Target, a C-type lectin domain-containing protein from Trichostrongylus colubriformis: MLKTSLIFLAMVIISAPGSKGAGTYVAYRKRLTWDQARDFCMEHESHLPVIRSEEENNRVYEFAKKAFAHDNPHFFWIGLRRSGSSWKWVDDSVPTYTKWALNQPDNYRNNENCVHMFLKNADRHWNDHPCNFKSFFVCQNYA

Starting binder, a nanobody (VHH): DVQLQASGGGSVQAGGSLRLSCVASQNISSFPAMGWYRQVPGSQRERVALIAGQRTSYAGSVEGRFTISRDNAKNSIYLQMNNLKPEDSAVYYCRAMGGGSYWGQGTQVTVSS

Modelled complex:
């Protein structure tokens, strides 16, 4: 067993059961900035999570909670980012469903342009956060 | 239901250029991602280039030489291949992703020394 295999084993690949090649998720136990995570997902023929309903929000949350149970992180990146004065998903669509945590988004210090989902305290709710922060993330296969 | 037709392959000397086209039977704006893949006999199909929204991604071996583009009005994506090398010889396939994964028939690219 190679010592460097621990770095590769920071990847956790878990697919949603019963999906027919669409909407499945893969969790990665590595910490990347939002832009790095977006690009990583794209290179793996996937994208950061796009969430259009309460049901999808719950599905991503429960997947990530299970996938990251041993690491126990506070949050993970989702595919929402500020674009000018509005929010855009990684597919350039404008969100119609939102799950912001209490008093969010607040654009703290005018430096929070990327969005993560809480796994602790405000479970499944969203927060804006600095894009250069390194965090765990989930990739979503194209539906 | 989705049909993709790839064309523009052919034979070219090393250093030459080719432009591949892929025309879809339905509106490509409905696909969140599209791309080009290639395969040599005996190997798995490999990703060459992807386009999703305004973002593109390339395999390291082709970056700087190949350019993927999309023209929604013509229901097409393209792969401009410059400074071709013999290692680029393969069957090239286009792919559309969204509501499933759809593949075009391949077009052969042969680059001679």
């Amino acid at each position: 067993m190679l010592k460097t295999s621990l770095i590769f084993l920071a990847m956790v690949i878990i697919s949603a059961p019963g999906s027919k090649g669409a909407g499945t998720y893969v969790a990665y136990r590595k910490r990347l900035t939002w832009d790095q995570a977006r690009d990583f997902c794209m290179e793996h023929e996937s994208h950061l999570p796009v969430i259009r309903s309460e049901e999808e929000n719950n599905r991503v949350y429960e997947f990530a909670k299970k996938a990251f149970a041993h690491d126990n992180p506070h949050f993970f990146w989702i595919g929402l980012r500020r674009s000018g004065s509005s929010w855009k998903w990684v597919d350039d669509s404008v969100p119609t469903y939102t799950k912001w945590a209490l008093n969010q988004p607040d654009n703290y210090r005018n430096n929070e342009n990327c969005v993560h989902m809480f796994l602790k305290n405000a479970d499944r709710h969203w927060n804006d956060h600095p894009c250069n922060f390194k965090s765990f993330f989930v990739c979503q296969n194209y539906a | 239901d989705v049909q993709l037709q790839a064309s523009g392959g052919g034979s070219v000397q090393a250093g030459g250029s080719l432009r591949l086209s892929c025309v879809a039977s339905q509106n490509i704006s409905s696909f969140p991602a599209m791309g080009w893949y290639r395969q040599v006999p005996g190997s798995q199909r490999e990703r060459v280039a992807l386009i999703a929204g305004q973002r593109t991604s390339y395999a390291g071996s082709v970056e700087g030489r190949f350019t993927i583009s999309r023209d929604n009005a013509k229901n097409s994506i393209y792969l401009q291949m410059n400074n071709l090398k013999p290692e680029d010889s393969a069957v090239y396939y286009c792919r559309a992703m969204g509501g499933g994964s759809y593949w075009g028939q391949g077009t052969q690219v042969t680059v001679s020394s």

The site covered a helical stretch of the target (Arg38, Asp39, Met42, Glu43) and nearby loops, including Glu45 to His47, Val90 to Asp92, and Tyr142 and Ala143. At the start, the binder's CDR1 and CDR3 rested on target Tyr142 and its CDR2 on Met42, while its Tyr37 and Arg95 held target Glu45. Numbering runs sequentially along each chain, without an antibody scheme.

All structures and all changes in binding were computed rather than measured. Each trial was compared with the parent sequence, the best design up to that point.

Trial 1 evaluated Gln54His in CDR2 with Met97Val in CDR3. This binder was predicted to bind far more weakly than the parent sequence, and had no reliable pose. Binder Gln54 had made no lasting contact, but Met97 had lain against target Tyr142. The shorter valine may have lost that reach, though its effect was not isolated.

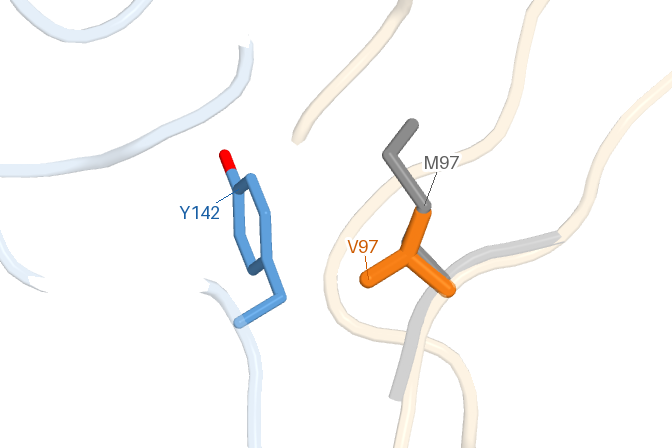
Met97Val near target Tyr142, laid onto the parent's pose, with the old side chain gray, the new one orange and target residues blue. These views use one predicted model apiece and draw its polar contacts as dashes; the text counts only contacts that most of the models share.

Trial 2 set Ala33Ile, in CDR1, against the parent sequence: the variant bound tighter in the prediction. Alanine had touched target Tyr142, whereas isoleucine lay against Glu45, Ser46 and His47 in a shifted pose. Binder Pro32 also reached target His47, binder Arg47 formed a salt bridge with Glu43, and binder Gln54 gained a backbone hydrogen bond to Asp92. The larger nonpolar side chain probably seated the binder better. The mutation was kept.

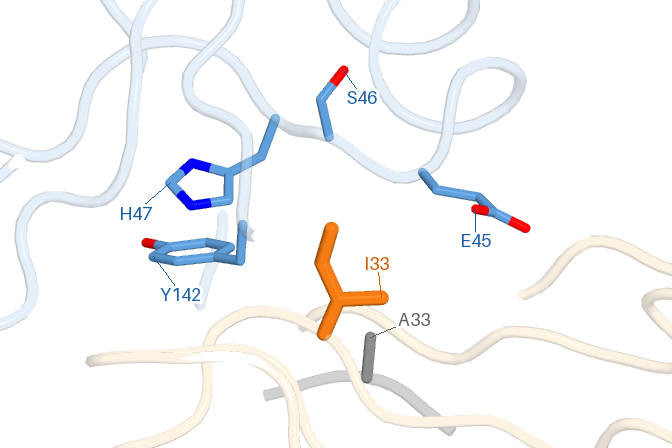
Ala33Ile with target Glu45, Ser46, His47 and Tyr142.

In trial 3, the Ser101Glu variant was modelled to engage the target far less strongly than the parent sequence did. This CDR3 serine had only grazed target Tyr142 and Ala143, yet glutamate left the binder without a dependable pose. So light a contact explained little, although added negative charge may have suited this acidic site poorly.

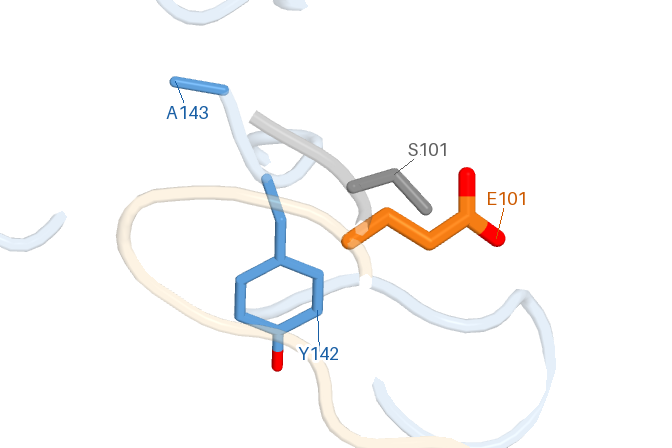
Ser101Glu with target Tyr142 and Ala143.

Trial 4 combined Ile33Glu and Arg95Gly. This variant was expected to bind far more weakly, and could not be placed with confidence. It lost the salt bridge from CDR3 Arg95 to target Glu45 and put an acid where isoleucine had touched that same glutamate. Either change could have been responsible.

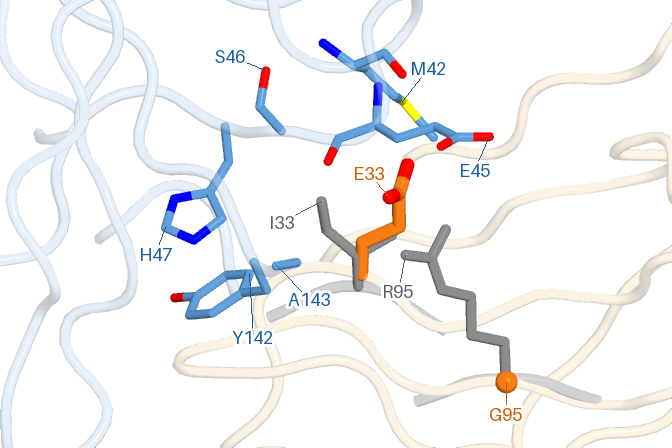
Ile33Glu and Arg95Gly laid onto the parent's pose, near target Glu45, Ser46 and His47.

In trial 5, adding Ala52Glu and Gly53Asn to CDR2 made predicted binding much weaker, with no settled pose. Binder Ala52 had rested on target Met42, and Gly53 had skimmed Val90, Asp91 and Asp92. Glutamate may have been repelled by those aspartates, or asparagine may have lacked room.

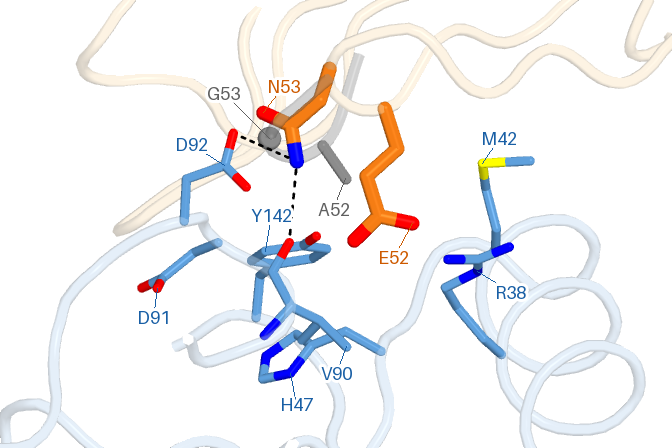
Ala52Glu and Gly53Asn with target Met42, Val90, Asp91 and Asp92.

Trial 6 evaluated Gly53Gln with Arg55Pro, both in CDR2. Computed binding fell far below that of the parent sequence, and the pose was uncertain. Binder Arg55 had lain on target Arg38 and Met42 and formed a salt bridge with Asp39, despite the like charge of Arg38. Proline could not supply that bridge, and both mutations may have strained the loop.

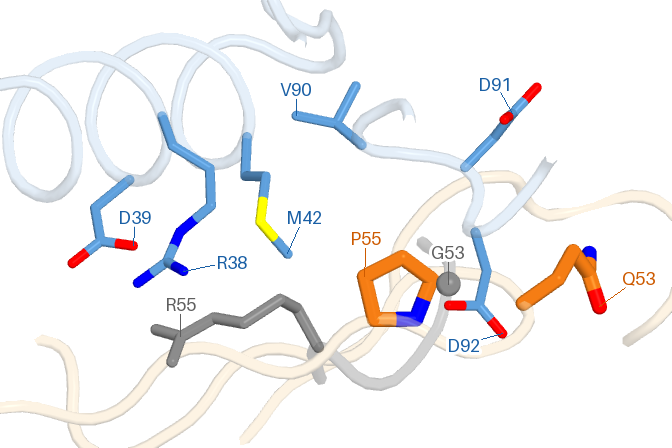
Gly53Gln and Arg55Pro with target Arg38, Asp39, Met42 and Val90 to Asp92.

Trial 7 compared Ala52Gln with the parent sequence: the variant was predicted to bind tighter. Glutamine kept alanine's contact with target Met42 and extended to Val90, suggesting that a longer, neutral side chain could span the two. Binder Arg47 gained a salt bridge to target Glu45, while binder Leu50 left Glu45 and Ser57 left Met42 and Glu43. The mutation was carried forward.

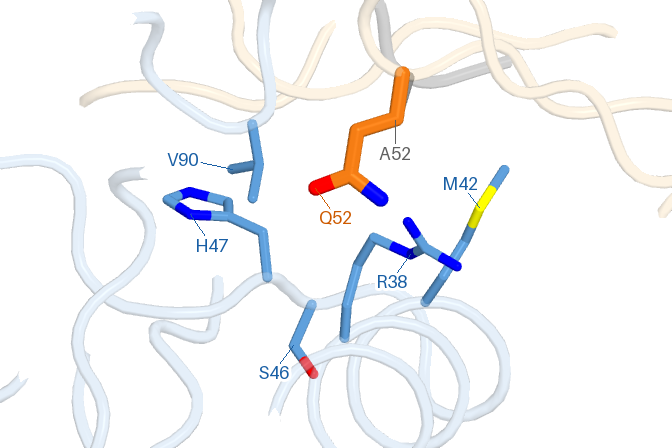
Ala52Gln with target Met42, His47 and Val90.

In trial 8, the variant with Gln52Lys and Gly100Leu engaged the target much less strongly in the model, and found no convincing pose. Lysine brought a charge to where glutamine had met the nonpolar target residues Met42 and Val90. Leucine added bulk at a CDR3 glycine that had just brushed target Tyr142. Their effects could not be separated.

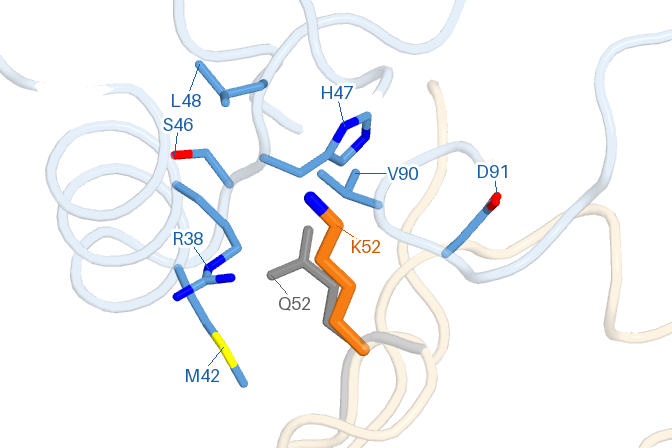
Gln52Lys laid onto the parent's pose, near target Arg38, Met42 and Val90.

Trial 9 paired Leu50Ile with Gln54Asn in CDR2. The variant was expected to bind far more weakly, and its placement was unreliable. Binder Leu50 had sat against target Met42, and Gln54 had made only glancing contact with Asp92. Isoleucine's branching near the backbone may have spoiled the fit, but the contacts did not account for so large a loss.

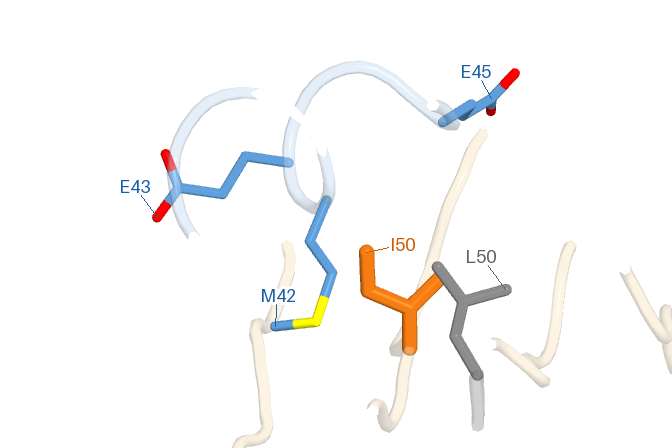
Leu50Ile with target Met42, Glu43 and Glu45.

In trial 10, introducing Ile33His and Arg95Ile greatly weakened predicted binding and left no trustworthy pose. Histidine replaced the aliphatic contact with target Ser46 and His47, and the salt bridge to target Glu45 was again removed. That shared loss with trial 4 pointed to binder Arg95, although position 33 changed both times.

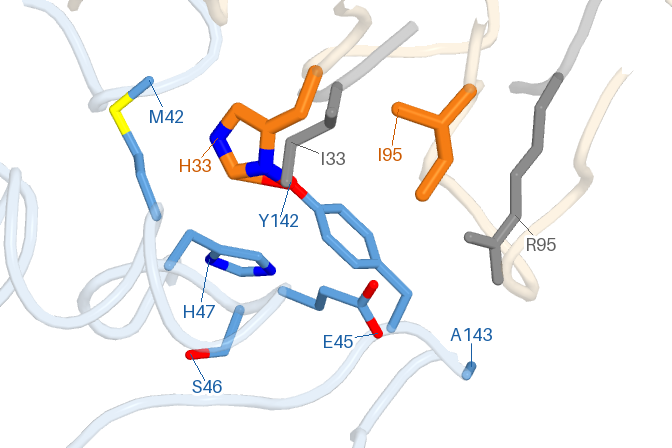
Ile33His and Arg95Ile with target Glu45, Ser46 and His47.

Trial 11 evaluated Pro32Ile in CDR1 with Gln54Ser. This binder was computed to bind more strongly than the parent sequence. Isoleucine kept proline's contacts with target His47 and Asp91 and added Val50, plausibly filling a nonpolar recess. Serine made a backbone hydrogen bond to target Asp92, which glutamine had by then scarcely touched, and binder Ser57 returned to Met42. Both mutations were kept, with their separate shares unknown.

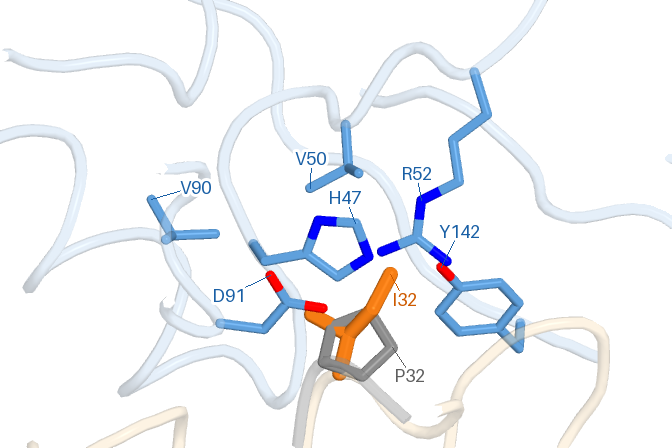
Pro32Ile with target His47, Val50 and Asp91.

Trial 12 set Arg55Tyr with Ser57Lys against the parent sequence: modelled binding was tighter. Tyrosine removed the like-charge pairing with target Arg38, hydrogen-bonded to Arg38 and Asp39, and lay across both and Met42. Lysine gave up serine's hydrogen bond to target Glu43, stayed on Met42 and took over the salt bridge to Asp39. The positive charge thus seemed better placed. Elsewhere, binder Met97 reached target Glu45, Ile33 left Ser46, and Arg47 traded its Glu43 salt bridge for packing. The pair was retained.

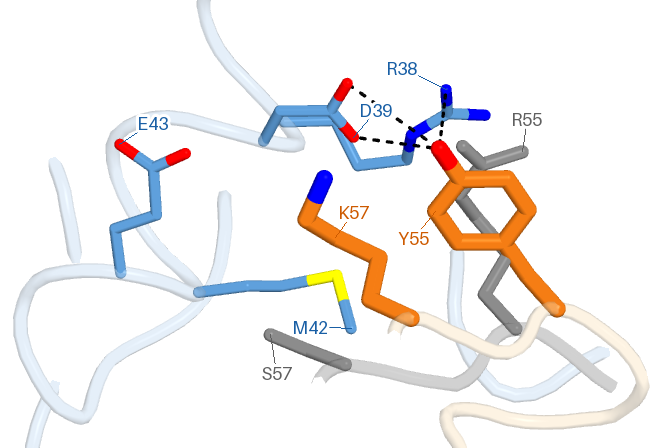
Arg55Tyr and Ser57Lys with target Arg38, Asp39, Met42 and Glu43.

In trial 13, the variant with Gln52Arg and Ser54Asp was predicted to engage the target far less strongly. Arginine stayed on target Met42 and hydrogen-bonded to Tyr142 and the Ser46 backbone, but left Val90. Aspartate lost serine's hydrogen bonds to target Asp92, perhaps through repulsion. The pose shifted, and binder Ile32 came off target His47, Val50 and Asp91. Binder Phe31 moved onto His47, Val90 and Asp91, apparently without compensating.

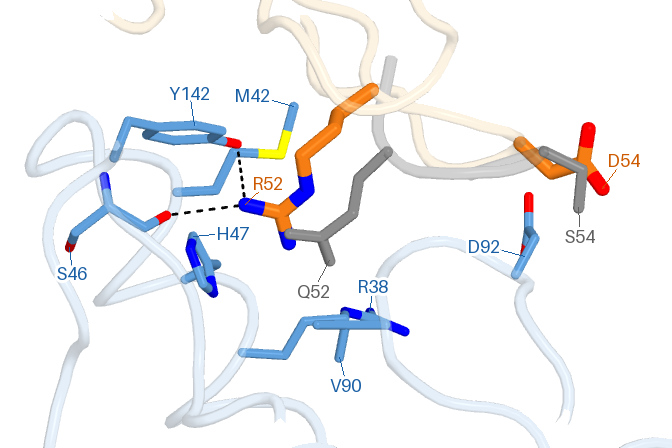
Gln52Arg and Ser54Asp with target Met42, Ser46, Val90, Asp92 and Tyr142.

Trial 14 combined Tyr55Met with Gly99Asp in CDR3. This variant was expected to bind more weakly than the parent sequence. Methionine still lay on target Arg38 and Met42 but lacked tyrosine's hydrogen bonds, and binder Lys57 lost its salt bridge to Asp39. Aspartate, like glycine, stayed at the fringe near target Gly21 and Tyr142, so the lost polar bonds were the likelier cause.

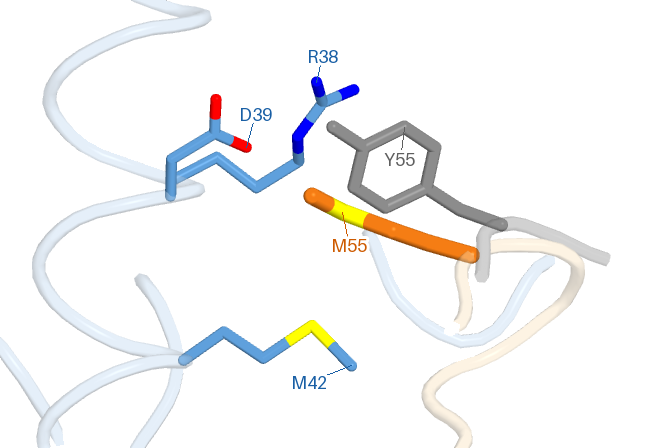
Tyr55Met with target Arg38, Asp39 and Met42.

In trial 15, adding Ile32Val and Gly99Arg left predicted binding about the same. Valine preserved the contacts with target His47, Val50 and Asp91, so a smaller branched side chain seemed sufficient. Arginine only skirted target Gly21 and Tyr142, and a new backbone hydrogen bond from binder Gly98 to Tyr142 brought no evident net gain. Neither mutation was kept.

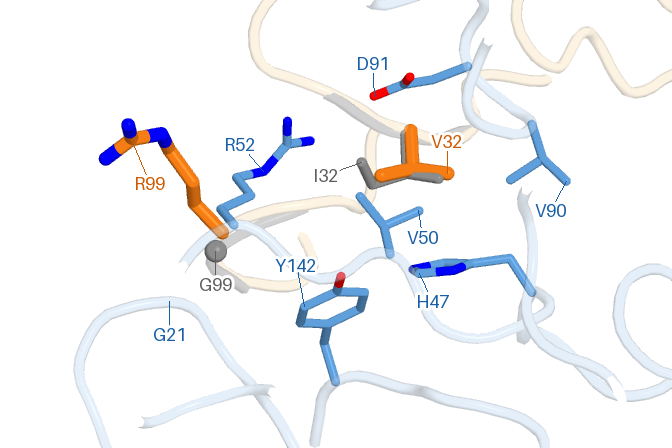
Ile32Val and Gly99Arg with target Gly21, His47, Val50, Asp91 and Tyr142.

Trial 16 evaluated Ile33Leu. This binder was computed to bind about as strongly as the parent sequence. Leucine leaned on target Met42 where isoleucine had touched His47, apparently exchanging one packing contact for a comparable one. Isoleucine was retained.

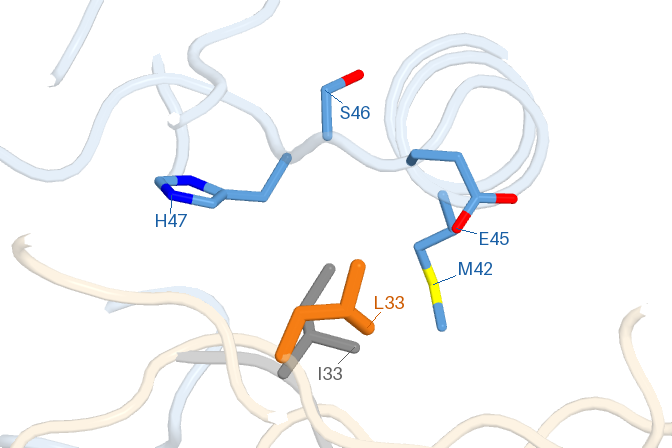
Ile33Leu with target Met42, Glu45, Ser46 and His47.

The best design came from trial 12 and carried Pro32Ile, Ala33Ile, Ala52Gln, Gln54Ser, Arg55Tyr and Ser57Lys. It was predicted to bind far more strongly than the starting nanobody, with a confidently modelled interface.

Final sequence: DVQLQASGGGSVQAGGSLRLSCVASQNISSFIIMGWYRQVPGSQRERVALIQGSYTKYAGSVEGRFTISRDNAKNSIYLQMNNLKPEDSAVYYCRAMGGGSYWGQGTQVTVSS

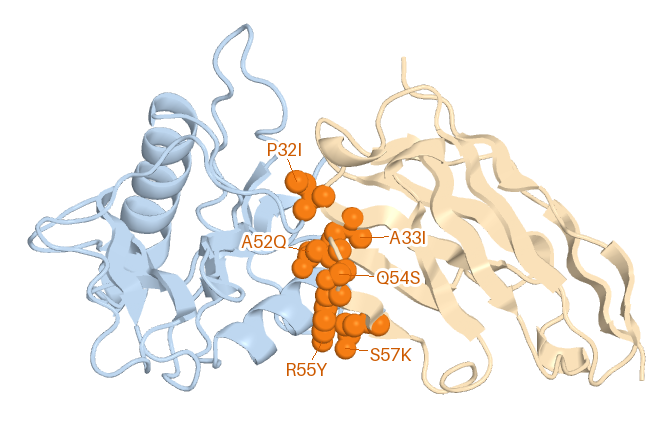
The final complex, with the target pale blue, the binder pale orange and side chains that differ from the start as orange spheres.

The predictions favored aliphatic side chains at binder positions 32 and 33: isoleucine or valine against target His47 and Val50, with isoleucine or leucine beside it. In CDR2 they favored neutral Gln52 spanning target Met42 and Val90, small Ser54 bonding to Asp92, and Tyr55 with Lys57 engaging Arg38, Asp39 and Met42. Binder Tyr37, Arg47 and Arg95 held target Glu45, Leu50 rested on Met42, and Met97 and Ser101 covered Tyr142.

The predictions argued against glutamate at binder position 101. They also disfavored acids at 33 and 54, either charge at 52, and replacing Leu50, Gly53, Arg95, Met97 or Gly100, though each of these was seen only alongside another mutation.